Q: The target is the bacterial mRNA interferase YafQ: MPRSLDETSQFKRDKKRVKRSGRHDWAKMLDVVQALMNDRLLPAKHRDHELAGEYAGVRECHVEPDWLLIYEKSGSLASGTLTLIRTGSHSDLF

The starting minibinder is: MPSLAERLLEAVERFLAIAAQALAEEDDEPYVREAKRVAQEIFRLADQYLREPESMPPEEAAEAERLLDIFYPAIYYLRYEHALKRRRRARRRQ

Predicted starting complex, target first:
């Protein structure tokens, strides 16, 4: 069973901004999210990594080289949650 | 005509020089802004590489991967240090 999916309010605002830009194929985001919901290892090109410091446990990956997804997993696969926290370019999130 | 790996090398070297300046300065905003501008070229080259990785000679692909492995930790570190500097400045104003 995949994890349940949750989106923060900020992620929902980020999603609208990214979609309005028209620069990104959202199908790529859906593929990454589906892999994460099923605890599949992302290919190396997505550069999945843990954030440092006060954000320990929060992860970041690259849907594209300049398209980031910040997310967090809680619980185990069968009963856990994937929370989408932020998305956007390095400029958006830097 | 420079190869993709040669263009990436030039851009990564430029990024690292600017990032070093940003790290050395408490008021890092102008250097971070320039680093983000140079990073855009690196993202573009990374995207070109990821679209057709098998179309390039293996030695060039390996060099591109090596350069990206240098670049991404550097931009992660710059982003982290920049956030710390902004938090210090915000606390002083409060």
């Amino acid at each position: 069973m995949p994890r349940s999916l949750d989106e923060t309010s900020q992620f929902k605002r980020d999603k609208k901004r990214v979609k309005r830009s028209g620069r990104h194929d959202w199908a790529k985001m859906l593929d990454v999210v589906q892999a994460l919901m099923n605890d599949r290892l992302l290919p190396a090109k997505h550069r999945d990594h843990e954030l440092a410091g006060e954000y320990a446990g929060v992860r970041e990956c690259h849907v594209e080289p300049d398209w980031l997804l910040i997310y967090e997993k809680s619980g185990s696969l069968a009963s856990g949650t994937l929370t989408l926290i932020r998305t956007g370019s390095h400029s958006d999130l830097f | 005509m420079p190869s993709l790996a040669e263009r990436l090398l030039e851009a990564v070297e430029r990024f690292l020089a600017i990032a070093a300046q940003a790290l050395a300065e408490e008021d890092d905003e102008p250097y971070v802004r320039e680093a983000k501008r140079v990073a855009q070229e690196i993202f573009r080259l990374a995207d070109q590489y990821l679209r057709e990785p098998e179309s390039m000679p293996p030695e060039e692909a390996a060099e591109a991967e090596r350069l990206l492995d240098i670049f991404y930790p550097a931009i992660y570190y710059l982003r982290y240090e920049h956030a710390l500097k902004r938090r210090r400045r915000a606390r002083r104003r409060q």

A: Every structure and outcome here comes from computer prediction, not from laboratory measurement.

Q: What happens on changing the binder's leucine 78 to asparagine? Leu78 rests against the target's Phe94.

A: Predicted affinity is far lower, and the variant has no reliable pose. A polar amide is probably a poor substitute for leucine beside an aromatic ring. The starting design remains the baseline.

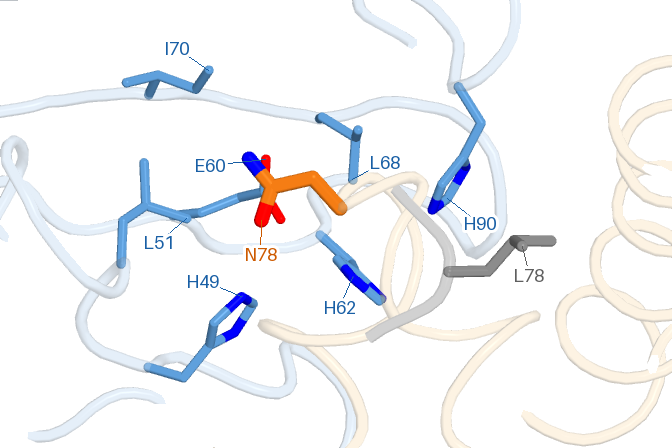
Leucine 78 to asparagine, overlaid on the baseline pose, with the old side chain gray, the new one orange and target residues, including His49, Glu60 and His90, blue. Only one of the repeated predictions is pictured each time, with dashes for its possible hydrogen bonds; the text goes by what most predictions agree on, which may be fewer bonds.

Q: How about aspartate 69 to arginine with tyrosine 72 to phenylalanine?

A: Asp69 forms a salt bridge with target Arg47, while Tyr72 lies against target Arg47 and His62 and hydrogen-bonds to the target backbone at Pro65. The pair gives much lower predicted affinity and an uncertain placement. Charge repulsion or the missing hydroxyl could each be responsible.

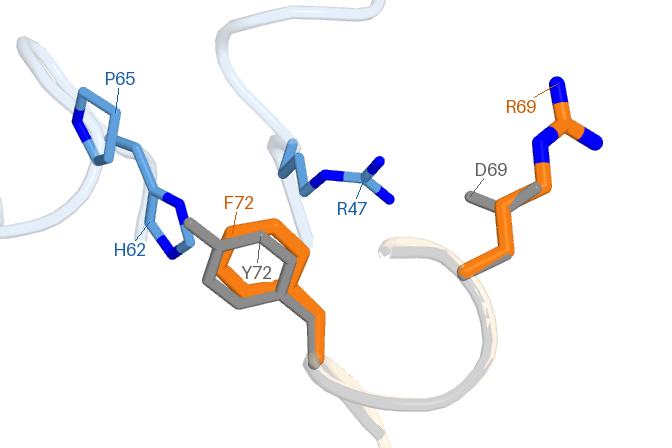
Aspartate 69 to arginine and tyrosine 72 to phenylalanine, overlaid near target Arg47, His62 and Pro65.

Q: What if the only change is aspartate 69 to glutamine, at that same salt bridge?

A: Predicted affinity is again far lower, with no dependable pose. Glutamine is polar but neutral, which suggests that the negative charge facing target Arg47 matters in this baseline.

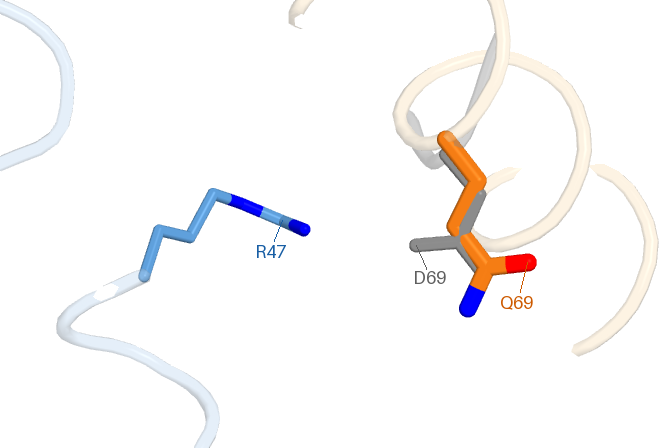
Aspartate 69 to glutamine, beside target Arg47.

Q: And lysine 36 to threonine with aspartate 69 to tyrosine? Lys36 touches target Phe94, and Asp69 pairs with target Arg47.

A: This variant has lower predicted affinity and cannot be placed with confidence. It too removes the charge at 69, and threonine may be too short to reach Phe94. The contacts don't explain why the loss is milder than with glutamine alone.

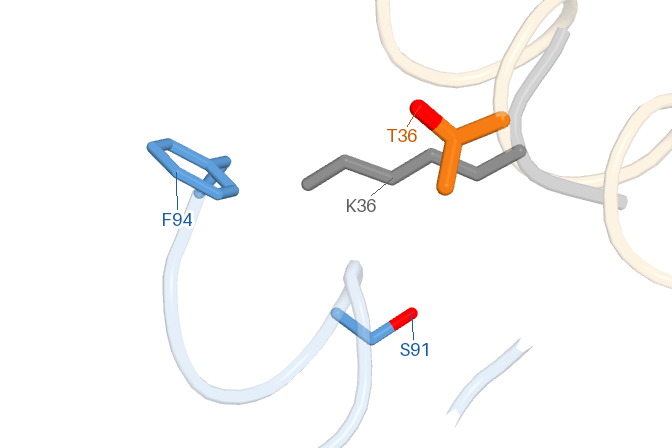
Lysine 36 to threonine, near target Ser91 and Phe94.

Q: What does arginine 79 to isoleucine do? Arg79 makes a salt bridge with target Glu60 and leans on target Phe94.

A: It leaves predicted affinity much lower and the pose unresolved. Arginine offers both a long stem for packing and a charged tip, and a short, branched hydrocarbon probably cannot cover both jobs.

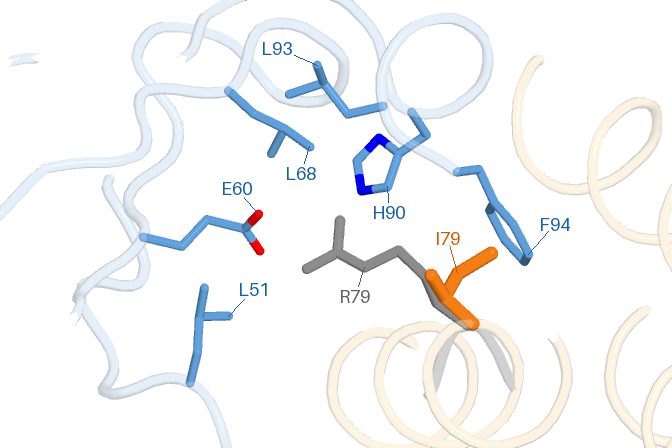
Arginine 79 to isoleucine, overlaid near target Glu60, His90 and Phe94.

Q: What about tyrosine 76 to arginine? Tyr76 sits against target His49 and His62, with a hydrogen bond to His62.

A: Predicted affinity is far higher, and this variant becomes the baseline. Arg76 gives up His62, and both packs against and hydrogen-bonds to His49. A flexible, positive side chain may suit this polar patch, near target Glu60, better than a rigid ring.

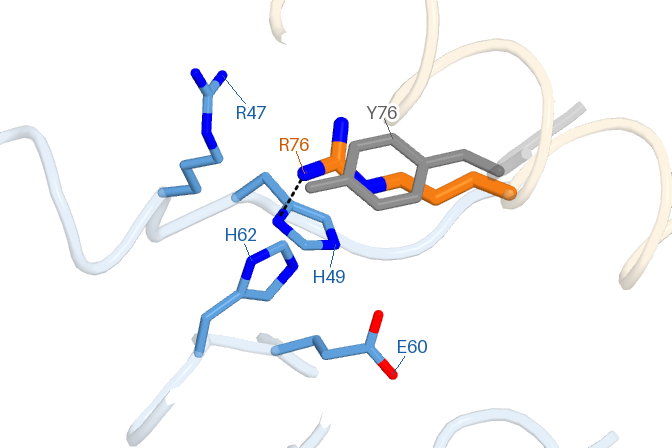
Tyrosine 76 to arginine, among target Arg47, His49, Glu60 and His62.

Q: With Arg76 in place, how does leucine 78 to phenylalanine fare, at the contact with target Phe94?

A: Far lower predicted affinity results, with no trustworthy pose. Since both a polar replacement and a larger nonpolar one lose ground, the site seems to need leucine's shape as well as its hydrophobicity.

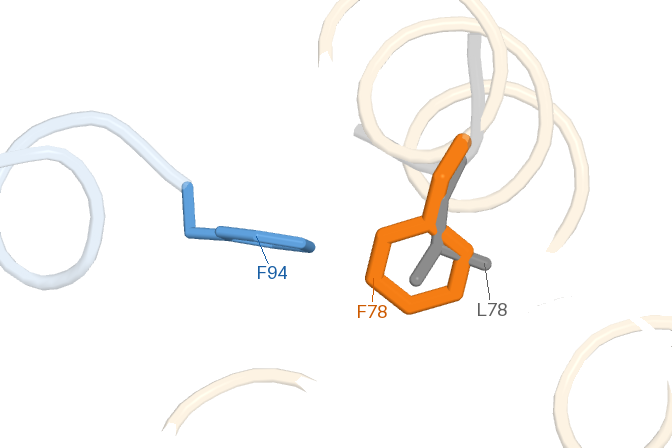
Leucine 78 to phenylalanine, overlaid beside target Phe94.

Q: And glutamine 40 to glutamate? In this baseline, Gln40 only grazes target Asp66 and Ser91.

A: Predicted affinity is essentially unchanged, so the baseline keeps glutamine. Glu40 puts a negative charge near that of Asp66, while binder Tyr72 gains a contact with target His90. These effects may cancel, or the position may simply matter little.

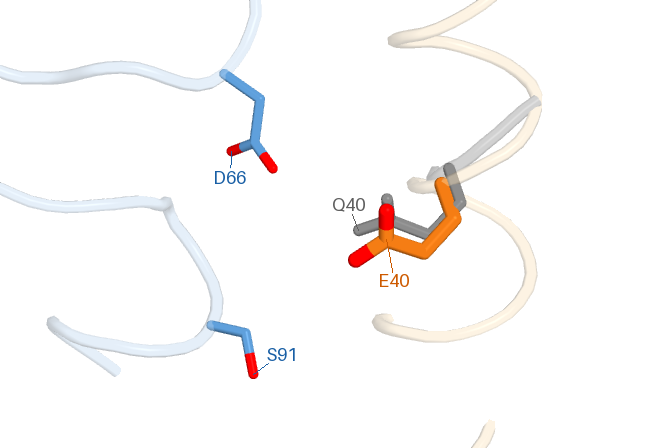
Glutamine 40 to glutamate, near target Asp66 and Ser91.

Q: What comes of isoleucine 75 to leucine? Ile75 nestles against target His90 and Phe94.

A: Predicted affinity is much lower. Leu75 touches the same residues, so the contacts don't explain it. Moving the side chain's branch point may spoil a close fit.

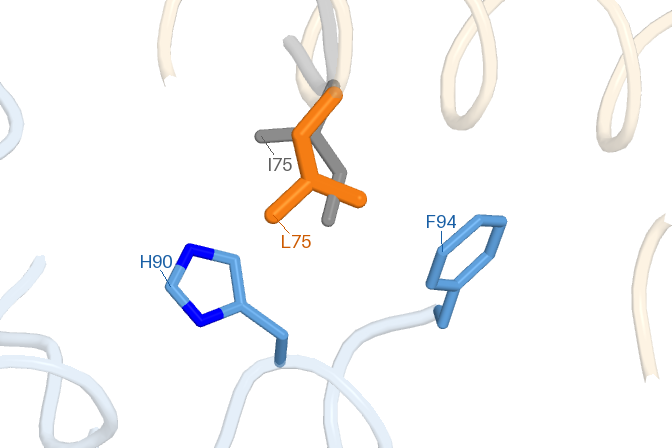
Isoleucine 75 to leucine, against target His90 and Phe94.

Q: How about isoleucine 75 to histidine, at that same spot, with tyrosine 80 to phenylalanine? Tyr80 has no consistent contact with the target.

A: Together they make predicted affinity far lower, and no clear pose emerges. A polar ring at the sensitive position 75 is the likelier cause, though the two changes aren't separated.

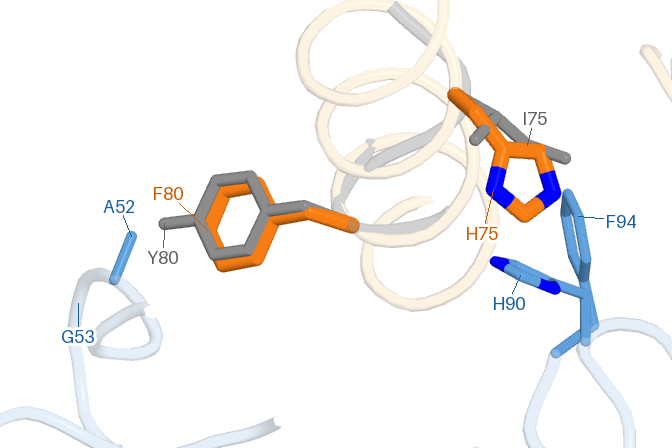
Isoleucine 75 to histidine and tyrosine 80 to phenylalanine, overlaid near target Ala52, Gly53, His90 and Phe94.

Q: What about aspartate 47 to glutamate with arginine 76 to glutamine? Binder Asp47 brushes target Pro65, and Arg76 holds target His49.

A: Predicted affinity is lower. Glu47 packs against Pro65 but approaches the like-charged target Glu64, and Gln76 hardly reaches His49. The salt bridge from binder Glu65 to target Arg47 also disappears. Any of these could contribute.

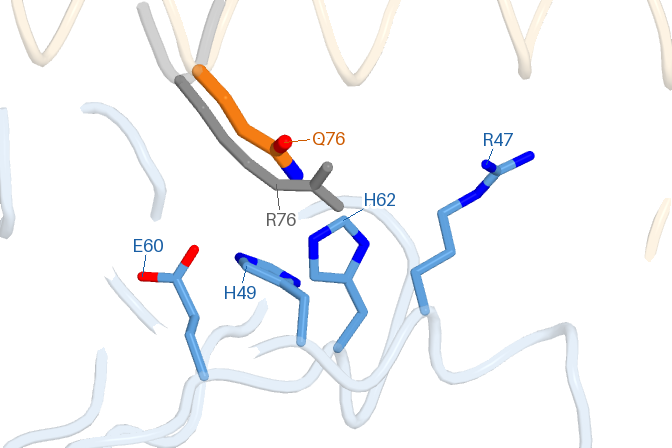
Arginine 76 to glutamine, among target Arg47, His49, Glu60 and His62.

Q: And lysine 36 to phenylalanine with alanine 46 to arginine? Lys36 meets target Phe94, and Ala46 meets target Pro65.

A: The variant comes out far lower in predicted affinity, without a settled pose. Arginine may crowd a space that suits alanine, or the new ring may fit poorly beside Phe94.

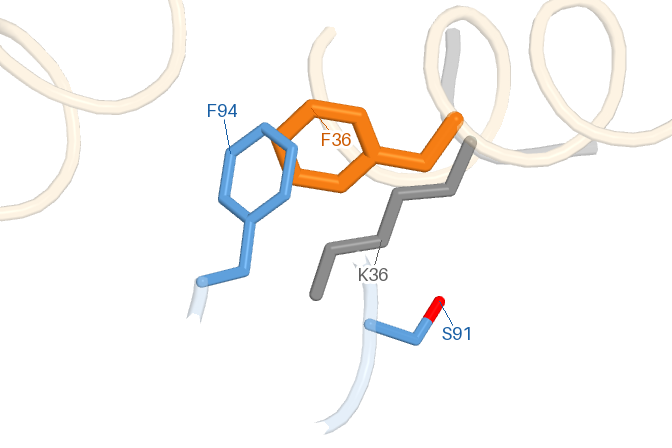
Lysine 36 to phenylalanine, overlaid near target Ser91 and Phe94.

Q: What follows from glutamate 65 to proline with tyrosine 72 to tryptophan?

A: Glu65 pairs with target Arg47, and Tyr72 contacts target Arg47, His62 and the Pro65 backbone. With both replaced, predicted affinity is much lower and the placement is doubtful. Proline removes a charge and can distort the third helix, while tryptophan is bulkier and lacks the hydroxyl, so either may be at fault.

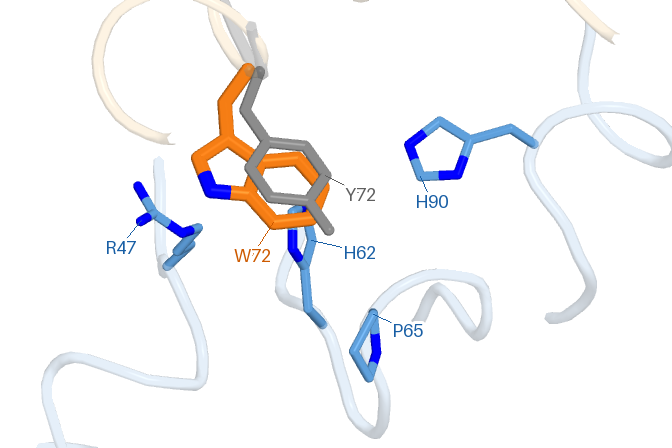
Tyrosine 72 to tryptophan, overlaid near target Arg47, His62, Pro65 and His90.

Q: How does glutamate 65 to phenylalanine do with leucine 78 to glutamate? The old residues contact target Arg47 and Phe94, respectively.

A: Predicted affinity is far lower here too, with no convincing pose. A plausible reading is a double mismatch, with a nonpolar ring facing a charge and a charge facing a nonpolar ring.

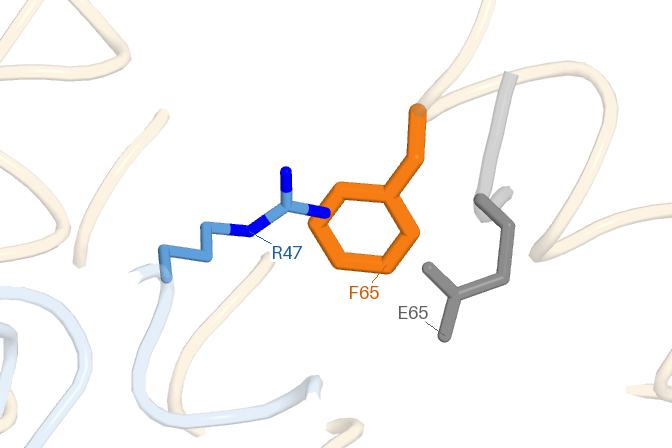
Glutamate 65 to phenylalanine, overlaid beside target Arg47.

Q: What about glutamate 10 to aspartate with isoleucine 18 to valine? Both sit in the first helix, without lasting target contacts.

A: Predicted affinity is higher, and both changes join the baseline. Neither new residue engages the target, and binder Arg76 even loses its hydrogen bond to target His49, so the contacts offer no explanation. The shorter side chains might subtly adjust the binder's own fold.

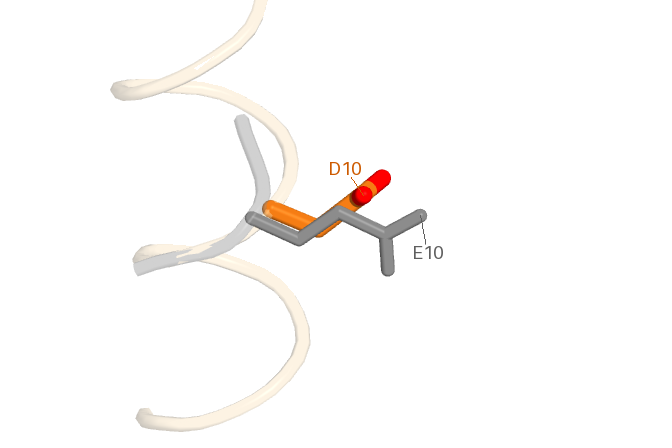
Glutamate 10 to aspartate, with no target residue close enough to show.

Q: And arginine 79 to phenylalanine? Arg79 still contacts target Glu60 and Phe94.

A: That gives much lower predicted affinity. Phe79 lies against target His90, Ser91 and Phe94, and binder Arg76 takes over the Glu60 salt bridge and touches Phe94. However, binder Val32, Lys36 and Ile75 all lose Phe94. As with isoleucine, a hydrophobic side chain seems unable to stand in for Arg79, which may help hold the wider interface in position.

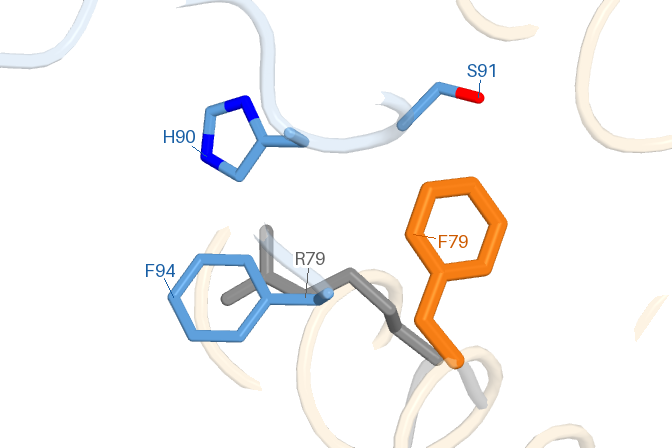
Arginine 79 to phenylalanine, with the baseline binder overlaid on the new pose near target His90, Ser91 and Phe94.

Q: What does proline 73 to lysine do? Pro73 lies in the third helix and makes no regular target contact.

A: The variant has higher predicted affinity and becomes the baseline. Lys73 has no stable target contact either, but binder Arg76 regains its hydrogen bond to target His49. Removing a proline may steady the helix that carries much of the interface.

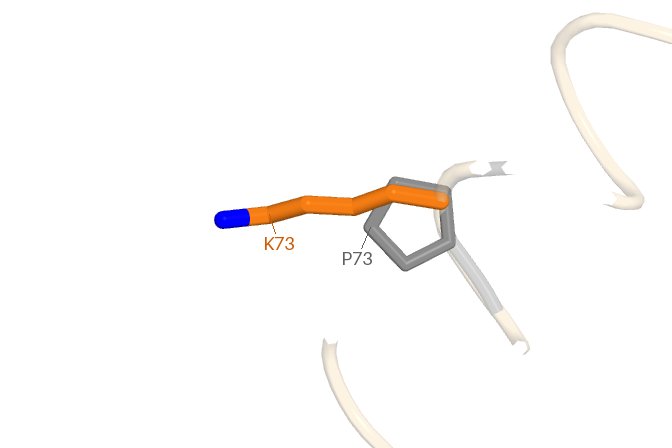
Proline 73 to lysine, with no target residue close enough to show.

Q: Which design is best overall?

A: It combines tyrosine 76 to arginine, glutamate 10 to aspartate, isoleucine 18 to valine and proline 73 to lysine. Its interface is confidently modelled, and its predicted affinity is far higher than the starting design's.

Its sequence is: MPSLAERLLDAVERFLAVAAQALAEEDDEPYVREAKRVAQEIFRLADQYLREPESMPPEEAAEAERLLDIFYKAIRYLRYEHALKRRRRARRRQ

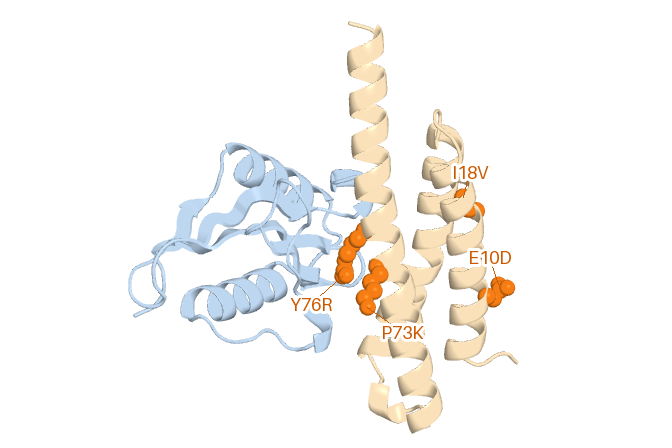
The final complex, with the target pale blue, the binder pale orange and the changed side chains as orange spheres.

Q: So what does YafQ want from a binder?

A: The predictions favor a close fit around the target's terminal Phe94, supplied by binder Val32, Lys36, Ile75, Leu78, Arg79 and His82. Shape appears critical there, with isoleucine preferred at 75 and leucine at 78. Binder Phe43, Ala46, Asp47 and Leu50 cover target Pro65, while binder Tyr72 hydrogen-bonds to that proline's backbone and lies against target Arg47, His62 and His90.

Around this packing, they favor arginine at binder position 76 for target His49, arginine at 79 for target Glu60, and acidic residues near target Arg47. That last preference is less certain, since binder Glu65 is never changed alone and the Asp69 salt bridge, apparently important at first, is absent from the final model. Binder Arg87 adds an untested salt bridge to target Glu54.

They disfavor polar or bulkier residues at 78, even a leucine at 75, and hydrophobic replacements for Arg79. Positions without target contacts count too, as the predictions prefer lysine to proline at 73, within the main binding helix.